# A Strand Edge, a Greasy Surface and an Acidic Corner

This target sets three problems at one site. An exposed strand edge offers backbone hydrogen bonds, nonpolar side chains beside it want to be buried, and a pair of aspartates at one end calls for positive charge. A binder must satisfy all three at once.

The target was an iron-sulfur cluster assembly accessory protein from a Gammaproteobacteria bacterium, shown here in a form that may be one domain: MSSSSQPITLTESAARQVAESAAQADIKDTALRFAVEKLDSGQFRYAMGFDDVNNESDLRYQSQGIDIVVAPDSIDLLDGTVMDYVELDNGEKQFVFLNPNDPNYSPASSS

The starting binder was a 73-residue miniprotein: SKRRRYRIDGYTVDIELLPGNNVSVIMERKDGRKYLYLLFGNALPIDLDKLAKIPSAERREVFKRAMREFRKN

A model of the two together, with the target as the first chain:
């Protein structure tokens, strides 16, 4: 029940960076929409955007003060995802999608 | 970093390649309204039709055309 009602959530770090990116682009009063594609290879590919699309069937909620929109066909692919903003091993800060449905997600992987 | 600006169907489209092979797209309509899109990992996707789920139908073709030009290196 709870995972279906908020398939993707944000960490505080991710929410701050999302808000900063929107402010730098002069984006106001627009919810954050997520999309995920499962490629034929099985690889997941993520995108997000501030767009004024408004579909009645979309799932809408807040995470860390950010208004979020998810289309119905993306809910299962995103279910249980946390988006974080972290420093990677190469020293660069990036958004990462911690998605248990993604075969490349491995919080304790040695491979 | 690679950065390009395109003018397509009444939009100005700014596309920038970011660290981590991510892509930022800002579309500005003639009335000044702006839209921001972020594409993550393998930021120059081969199948633009699958990626065009985020822009509304009005902006979808403009987004795809700009991304195709950006991918030409």
């Amino acid at each position: 029940m709870s995972s279906s009602s908020q398939p993707i959530t944000l960490t505080e770090s991710a929410a701050r960076q999302v808000a900063e990116s929107a402010a730098q682009a002069d984006i106001k009063d627009t919810a954050l929409r997520f999309a995920v594609e499962k490629l034929d290879s099985g690889q997941f590919r993520y995108a997000m955007g501030f767009d004024d699309v408004n579909n009645e069937s979309d799932l809408r909620y807040q995470s860390q003060g950010i208004d979020i929109v998810v289309a119905p066909d993306s809910i299962d692919l995103l279910d249980g995802t946390v988006m974080d903003y972290v420093e990677l091993d190469n020293g660069e800060k990036q958004f990462v999608f911690l998605n248990p449905n993604d075969p490349n997600y491995s919080p304790a992987s040695s491979s | 970093s690679k950065r390009r600006r395109y003018r397509i169907d009444g939009y100005t489209v700014d596309i920038e390649l970011l660290p981590g092979n991510n892509v930022s797209v800002i579309m500005e309509r003639k009335d000044g309204r702006k839209y921001l899109y972020l594409l993550f990992g393998n930021a120059l996707p081969i199948d633009l039709d699958k990626l065009a789920k985020i822009p509304s139908a009005e902006r979808r073709e403009v987004f795809k055309r700009a991304m195709r030009e950006f991918r030409k290196n």

The structures were computer models, and whether each change helped or hurt binding was likewise computed, never measured. Whether any of these designs really binds is unknown.

In the starting model, the binder's fourth strand lay along the target's edge. Leu36, Leu38 and Phe40 made backbone hydrogen bonds to the target's Phe50, Met48 and Tyr46. Binder Arg59 formed salt bridges with target Asp51 and Asp52. Each step below changed the parent, meaning the best design so far.

## The pairing strand and its surroundings

The first step was F40W. Phe40, on the pairing strand, packed against target Tyr46, Ala47, Met48, Phe95 and Phe97. F40W on the binder: predicted binding down vs. the parent, which was kept. Trp40 held every one of those contacts, but binder Ile54 lost Ala47 and Met48 and picked up Phe34. The bulkier ring may have crowded its surroundings.

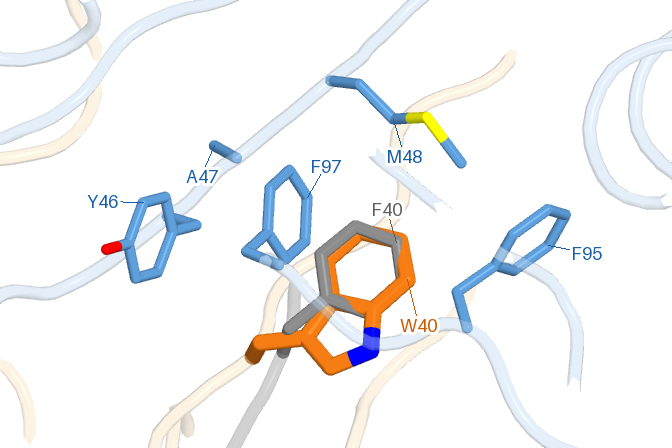
F40W, with the old side chain in gray, the new one in orange and target residues Tyr46, Ala47, Met48, Phe95 and Phe97 in blue. Here and below, any dashes link polar atoms that lie close in one sampled model; the text follows the consensus of the predictions, so the two can differ.

The second step paired P19R with G20E, where strand 2 runs into a loop. Pro19 packed on target Glu92, and Gly20 only grazed Gln94. Following P19R and G20E, this binder was predicted to bind the target about as strongly as before, and the parent stayed. Arg19 gained a salt bridge with Glu92 and a hydrogen bond to the backbone of Lys93. Perhaps the cost of stripping water from the charges cancelled that gain.

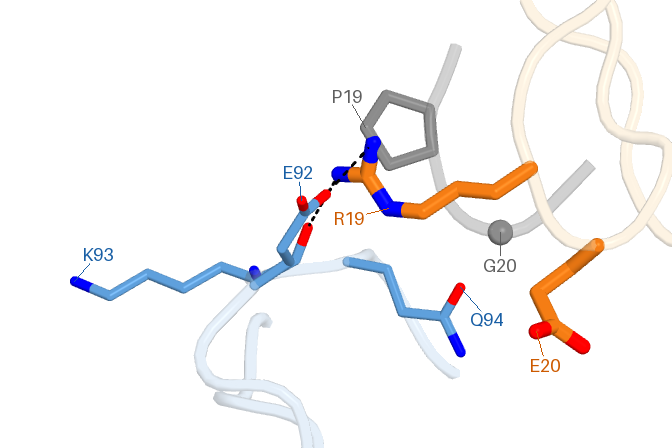
P19R and G20E, with target residues Glu92, Lys93 and Gln94.

The third step joined S24M, on strand 3, to S56A, in the loop after the first helix. Ser24 had no steady target contact, while Ser56 used its backbone to hydrogen-bond Asp51. Upon S24M and S56A, the complex with the target was predicted to form more readily, so both changes were carried forward. Met24 still touched nothing on the target. Ala56 kept the backbone bond and packed on Val53, a plausible nonpolar gain, though the two changes were not separated.

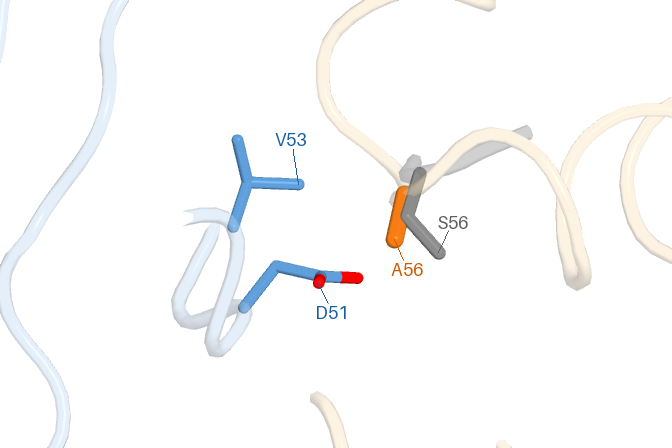
S56A, with target residues Asp51 and Val53.

The fourth step combined G20L, L38F and L51M. Gly20 grazed target Gln94, Leu38 packed on Met48, and Leu51, on the helix, covered Ala35, Val36, Glu37 and Ala47. As for G20L, L38F and L51M, the binder ended up with better predicted binding, and all three became part of the parent. Leu20 now packed on Leu88 and Gln94, Phe38 added Phe95, and Met51 touched Ala35, Tyr46 and Ala47. Greater nonpolar burial is the likely reason, but the credit is shared.

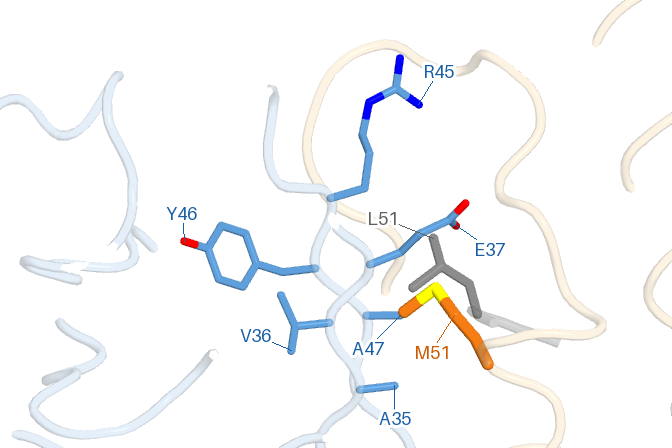
L51M, with target residues Ala35, Val36, Glu37, Arg45, Tyr46 and Ala47.

## Leu36 and the aspartate corner

The fifth step was L36F with M51F. Leu36 packed on target Ser21, Ala25, Ile27 and Phe50, and Met51 on Ala35, Tyr46 and Ala47. Carrying L36F and M51F, the modelled complex appeared far less stable than the parent, which was retained. Phe36 lost Ala25 but kept its backbone bond, while Phe51 touched only Arg45. The rigid rings may simply have fitted poorly; which one did more harm is unclear.

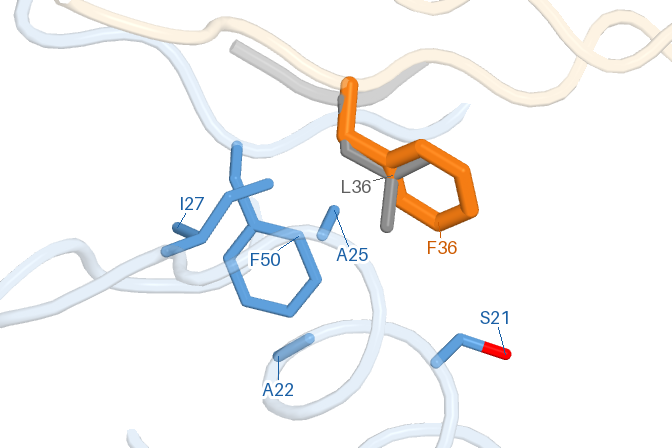
L36F, with target residues Ser21, Ala22, Ala25, Ile27 and Phe50.

The sixth step was Y35Q with L36I. Tyr35 packed on target Asp51 and hydrogen-bonded Asp52; its neighbour Leu36 sat in the nonpolar patch just described. With Y35Q and L36I, this binder was predicted to bind the target more loosely, and neither change was kept. Gln35 made only glancing contacts, and Ile36 lost Ala25. Losing the aromatic ring at 35 is one likely cause, the altered shape at 36 another.

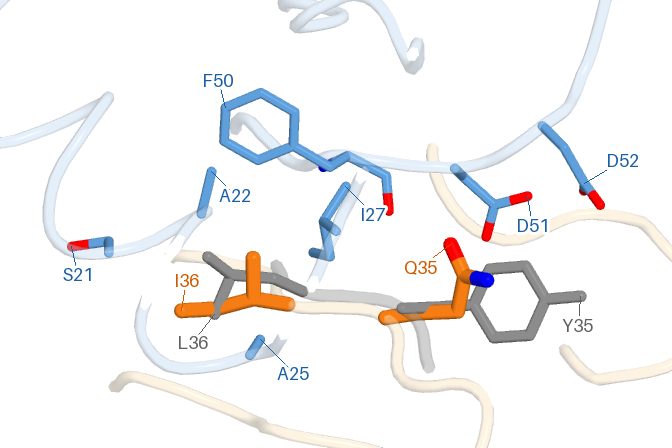
L36I and Y35Q, with target residues Ser21, Ala22, Ala25, Ile27, Phe50, Asp51 and Asp52.

The seventh step was K34E with R59Y. Lys34 skimmed target Ala25, Asp26 and Ile27, and Arg59 held its salt bridges with Asp51 and Asp52. K34E and R59Y on the binder: predicted binding far down vs. the parent, which stood. Tyr59 reached nothing steadily, and binder Tyr35 let go of both aspartates. Both changes removed positive charge facing an acidic surface, a probable reason for the large loss.

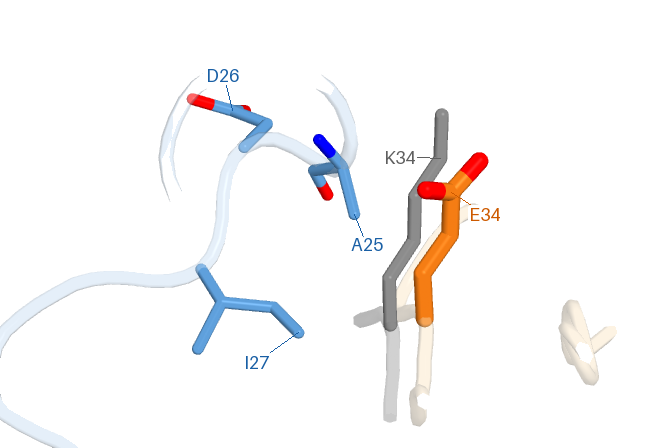
K34E, with target residues Ala25, Asp26 and Ile27.

## The loop before the helix, and the strand again

The eighth step was I46V alone. Ile46, in the loop leading to the helix, brushed target Glu37 and Arg45. Following I46V, this binder was predicted to bind the target about as strongly as before, and the parent was unchanged. Val46 had no steady contact, so little seems to have been lost in trimming a side chain that had contributed little.

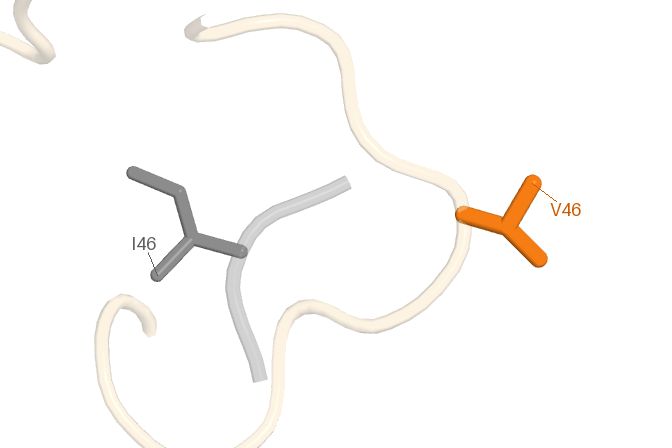
I46V, with the old binder laid onto the new pose and no target residue close enough to be drawn.

The ninth step was L18K, L20V and L36H. Leu18 grazed target Gln94, Leu20 packed on Leu88 and Gln94, and Leu36 filled its usual patch. Upon L18K, L20V and L36H, the complex with the target was predicted to form far less readily, and none was adopted. Lys18 touched nothing steadily, Val20 lost Leu88, and His36 lost Ser21 and Phe50 packing. A polar ring among nonpolar neighbours is a likely contributor, though not an isolated one.

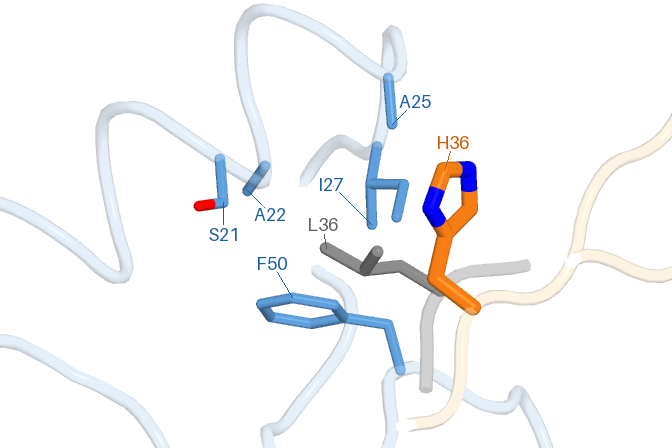
L36H, with target residues Ser21, Ala22, Ala25, Ile27 and Phe50.

The tenth step put F38L together with I46V. Phe38 packed on target Met48 and Phe95; Ile46 still brushed Glu37 and Arg45. As for F38L and I46V, the binder ended up with worse predicted binding, and the parent remained. Leu38 kept Met48 and its backbone bond but lost Phe95. Since I46V alone had been neutral, suspicion falls on the lost aromatic ring at 38.

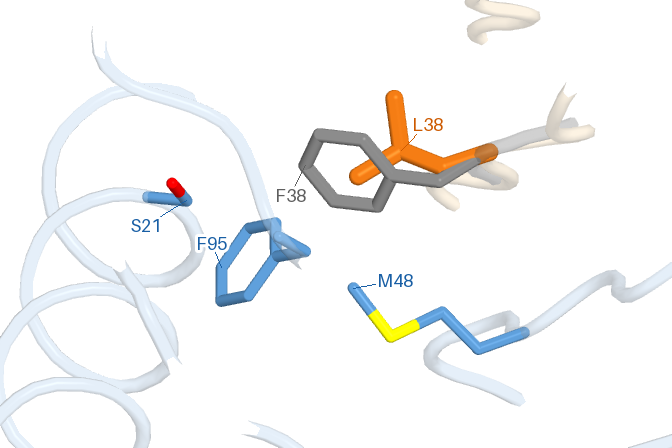
F38L, with target residues Ser21, Met48 and Phe95.

The eleventh step was D47N with K50N. Asp47 sat close to target Glu37, like charge facing like, while Lys50, on the helix, packed on that same glutamate. Carrying D47N and K50N, the modelled complex appeared about as stable as the parent, which was kept. Asn47 gained a backbone hydrogen bond to Arg45, and Asn50 barely met Glu37. Losing one unfavourable and one favourable charge may have balanced out.

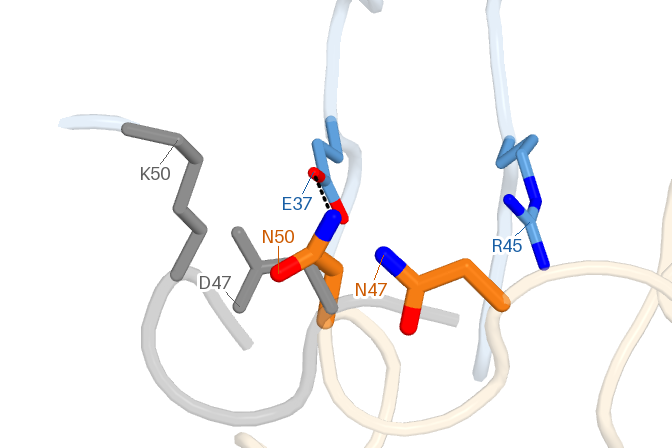
K50N and D47N, with the old binder laid onto the new pose and target residues Glu37 and Arg45.

## The helix end, the acidic corner and the strand

The twelfth step was P55V alone. Pro55, just after the helix, skimmed target Asp51 and Val53. With P55V, this binder was predicted to bind the target more tightly, and Val55 joined the parent. Yet it made the same glancing contacts, while Tyr35 lost its hydrogen bond to Asp52 and Ile54 lost Gly49. The contacts do not explain the gain.

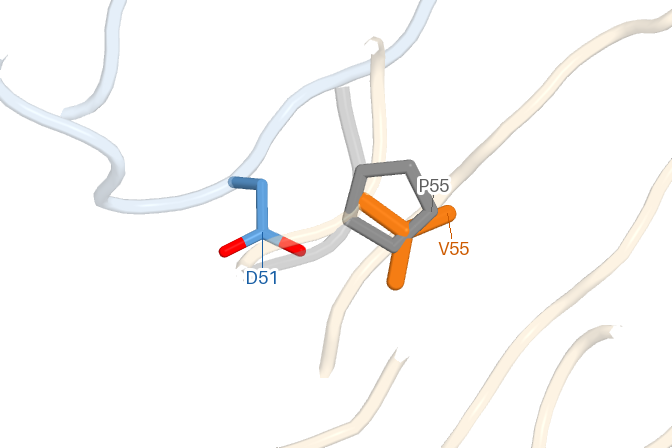
P55V, with target residue Asp51.

The thirteenth step was R59N alone, at the residue bridging target Asp51 and Asp52. R59N on the binder: predicted binding down vs. the parent, so Arg59 stayed. Asn59 had no steady contact. Binder Arg33 formed a salt bridge with Asp52, but Tyr35 and Tyr37 both lost Asp51. Neutral asparagine could not replace the positive charge, and Arg33 apparently did not make up for it.

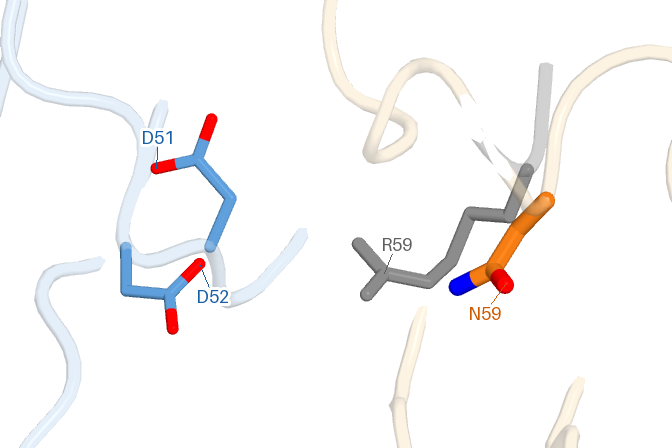
R59N, with target residues Asp51 and Asp52.

The fourteenth step was Y35F, L36V and F40I. Tyr35 packed on target Asp51, while Leu36 and Phe40 covered their nonpolar neighbours. Following Y35F, L36V and F40I, this binder was predicted to bind the target far more weakly, and the parent held. Phe35 packed on both aspartates, but Val36 kept only Ile27, and Ile40 lost Ala47, Met48 and Phe95. Lost nonpolar burial at 36 and 40 fits the result, in unknown shares.

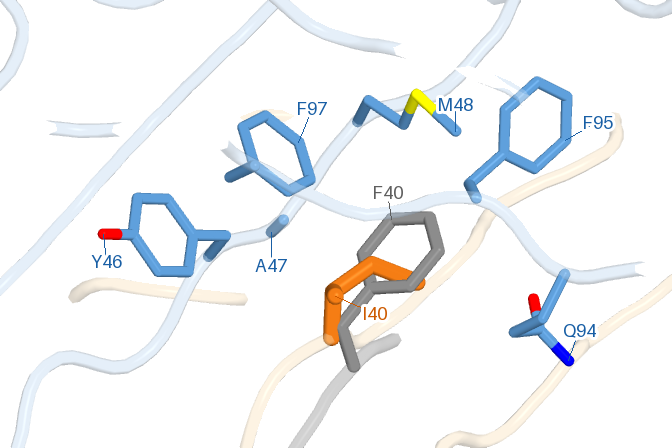
F40I, with target residues Tyr46, Ala47, Met48, Gln94, Phe95 and Phe97.

The fifteenth step was L36Y with A56S. Leu36 was packed as before, and Ala56 hydrogen-bonded target Asp51 through its backbone. Upon L36Y and A56S, the complex with the target was predicted to form less readily, and both were dropped. Ser56 kept that bond, but Tyr36 lost its packing on Ser21 and Phe50. A large ring with a polar hydroxyl probably suited this patch less well.

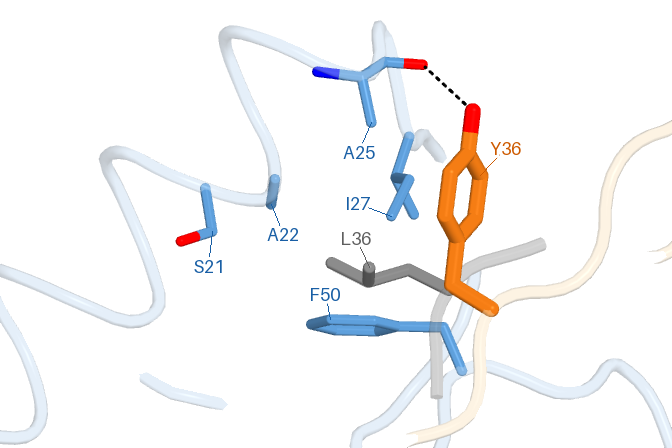
L36Y, with target residues Ser21, Ala22, Ala25, Ile27 and Phe50.

The sixteenth step was L36P with R59K, touching the nonpolar patch and the target's aspartates together. As for L36P and R59K, the binder ended up with far worse predicted binding, and the parent was untouched. Pro36 lost Ser21 and Ala25, and Lys59 bridged only Asp51. Proline lacks the backbone N–H that strands commonly use, a likely handicap even though the modelled bond to Phe50 survived.

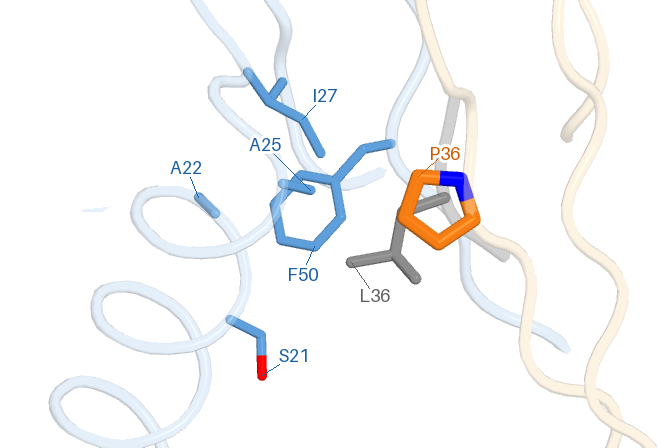
L36P, with target residues Ser21, Ala22, Ala25, Ile27 and Phe50.

The seventeenth step was Y35E with F38L. Tyr35 packed on target Asp51, and Phe38 on Met48 and Phe95. Carrying Y35E and F38L, the modelled complex appeared far less stable than the parent. Leu38 kept its contacts, but Glu35 had none, and Tyr37 lost Asp51 altogether. Negative charge beside the aspartates is the likelier culprit, though the two changes were not tested apart.

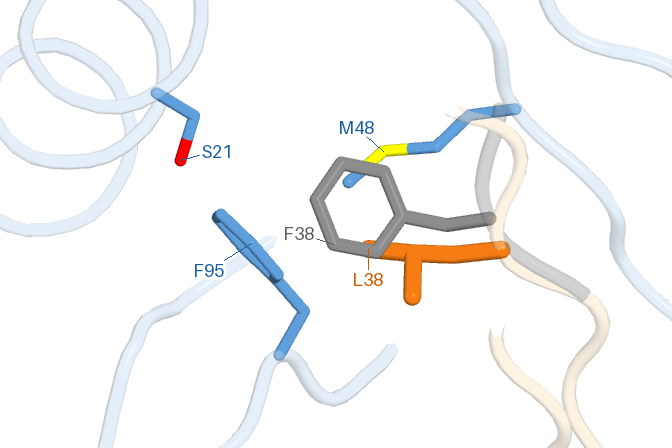
F38L, with target residues Ser21, Met48 and Phe95.

The best design overall was therefore the parent from the P55V step, carrying G20L, S24M, L38F, L51M, P55V and S56A. It was predicted to bind far better than the starting binder: SKRRRYRIDGYTVDIELLPLNNVMVIMERKDGRKYLYFLFGNALPIDLDKMAKIVAAERREVFKRAMREFRKN

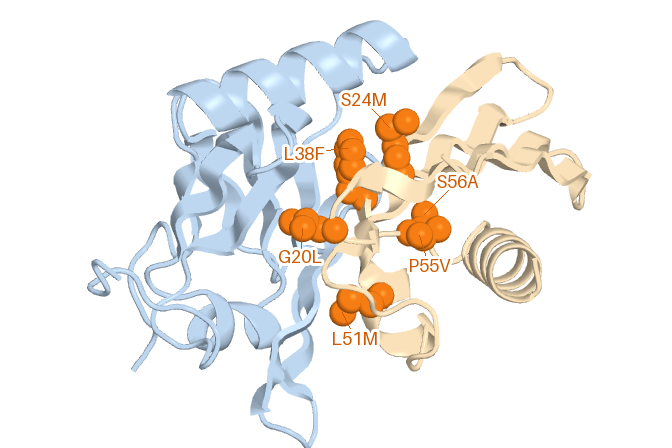
The whole final complex, with the target in pale blue, the binder in pale orange and the side chains that differ from the start as orange spheres.

## What this target wants from a binder

The predictions favor a strand paired with target residues Tyr46 to Phe50, carrying nonpolar side chains of the right size. At 40, phenylalanine was favored over tryptophan, and isoleucine did poorly in company. At 38, phenylalanine looked better than leucine, reaching toward Met48 and Phe95. At 36, leucine outlasted six replacements, aromatic, branched, polar and proline, though every one arrived with another change.

Near Asp51 and Asp52, they favor arginine at 59: asparagine alone weakened predicted binding, while tyrosine and lysine failed only in combinations. Tyrosine at 35 seems worth keeping and glutamate there worth avoiding, with the same caution. Flexible methionine at 51 and leucine at 20 came in with a winning group, so their separate worth is unproven. Valine at 55 was favored for reasons the contacts do not show. Around Glu37 and Glu92, changes in charge mattered little.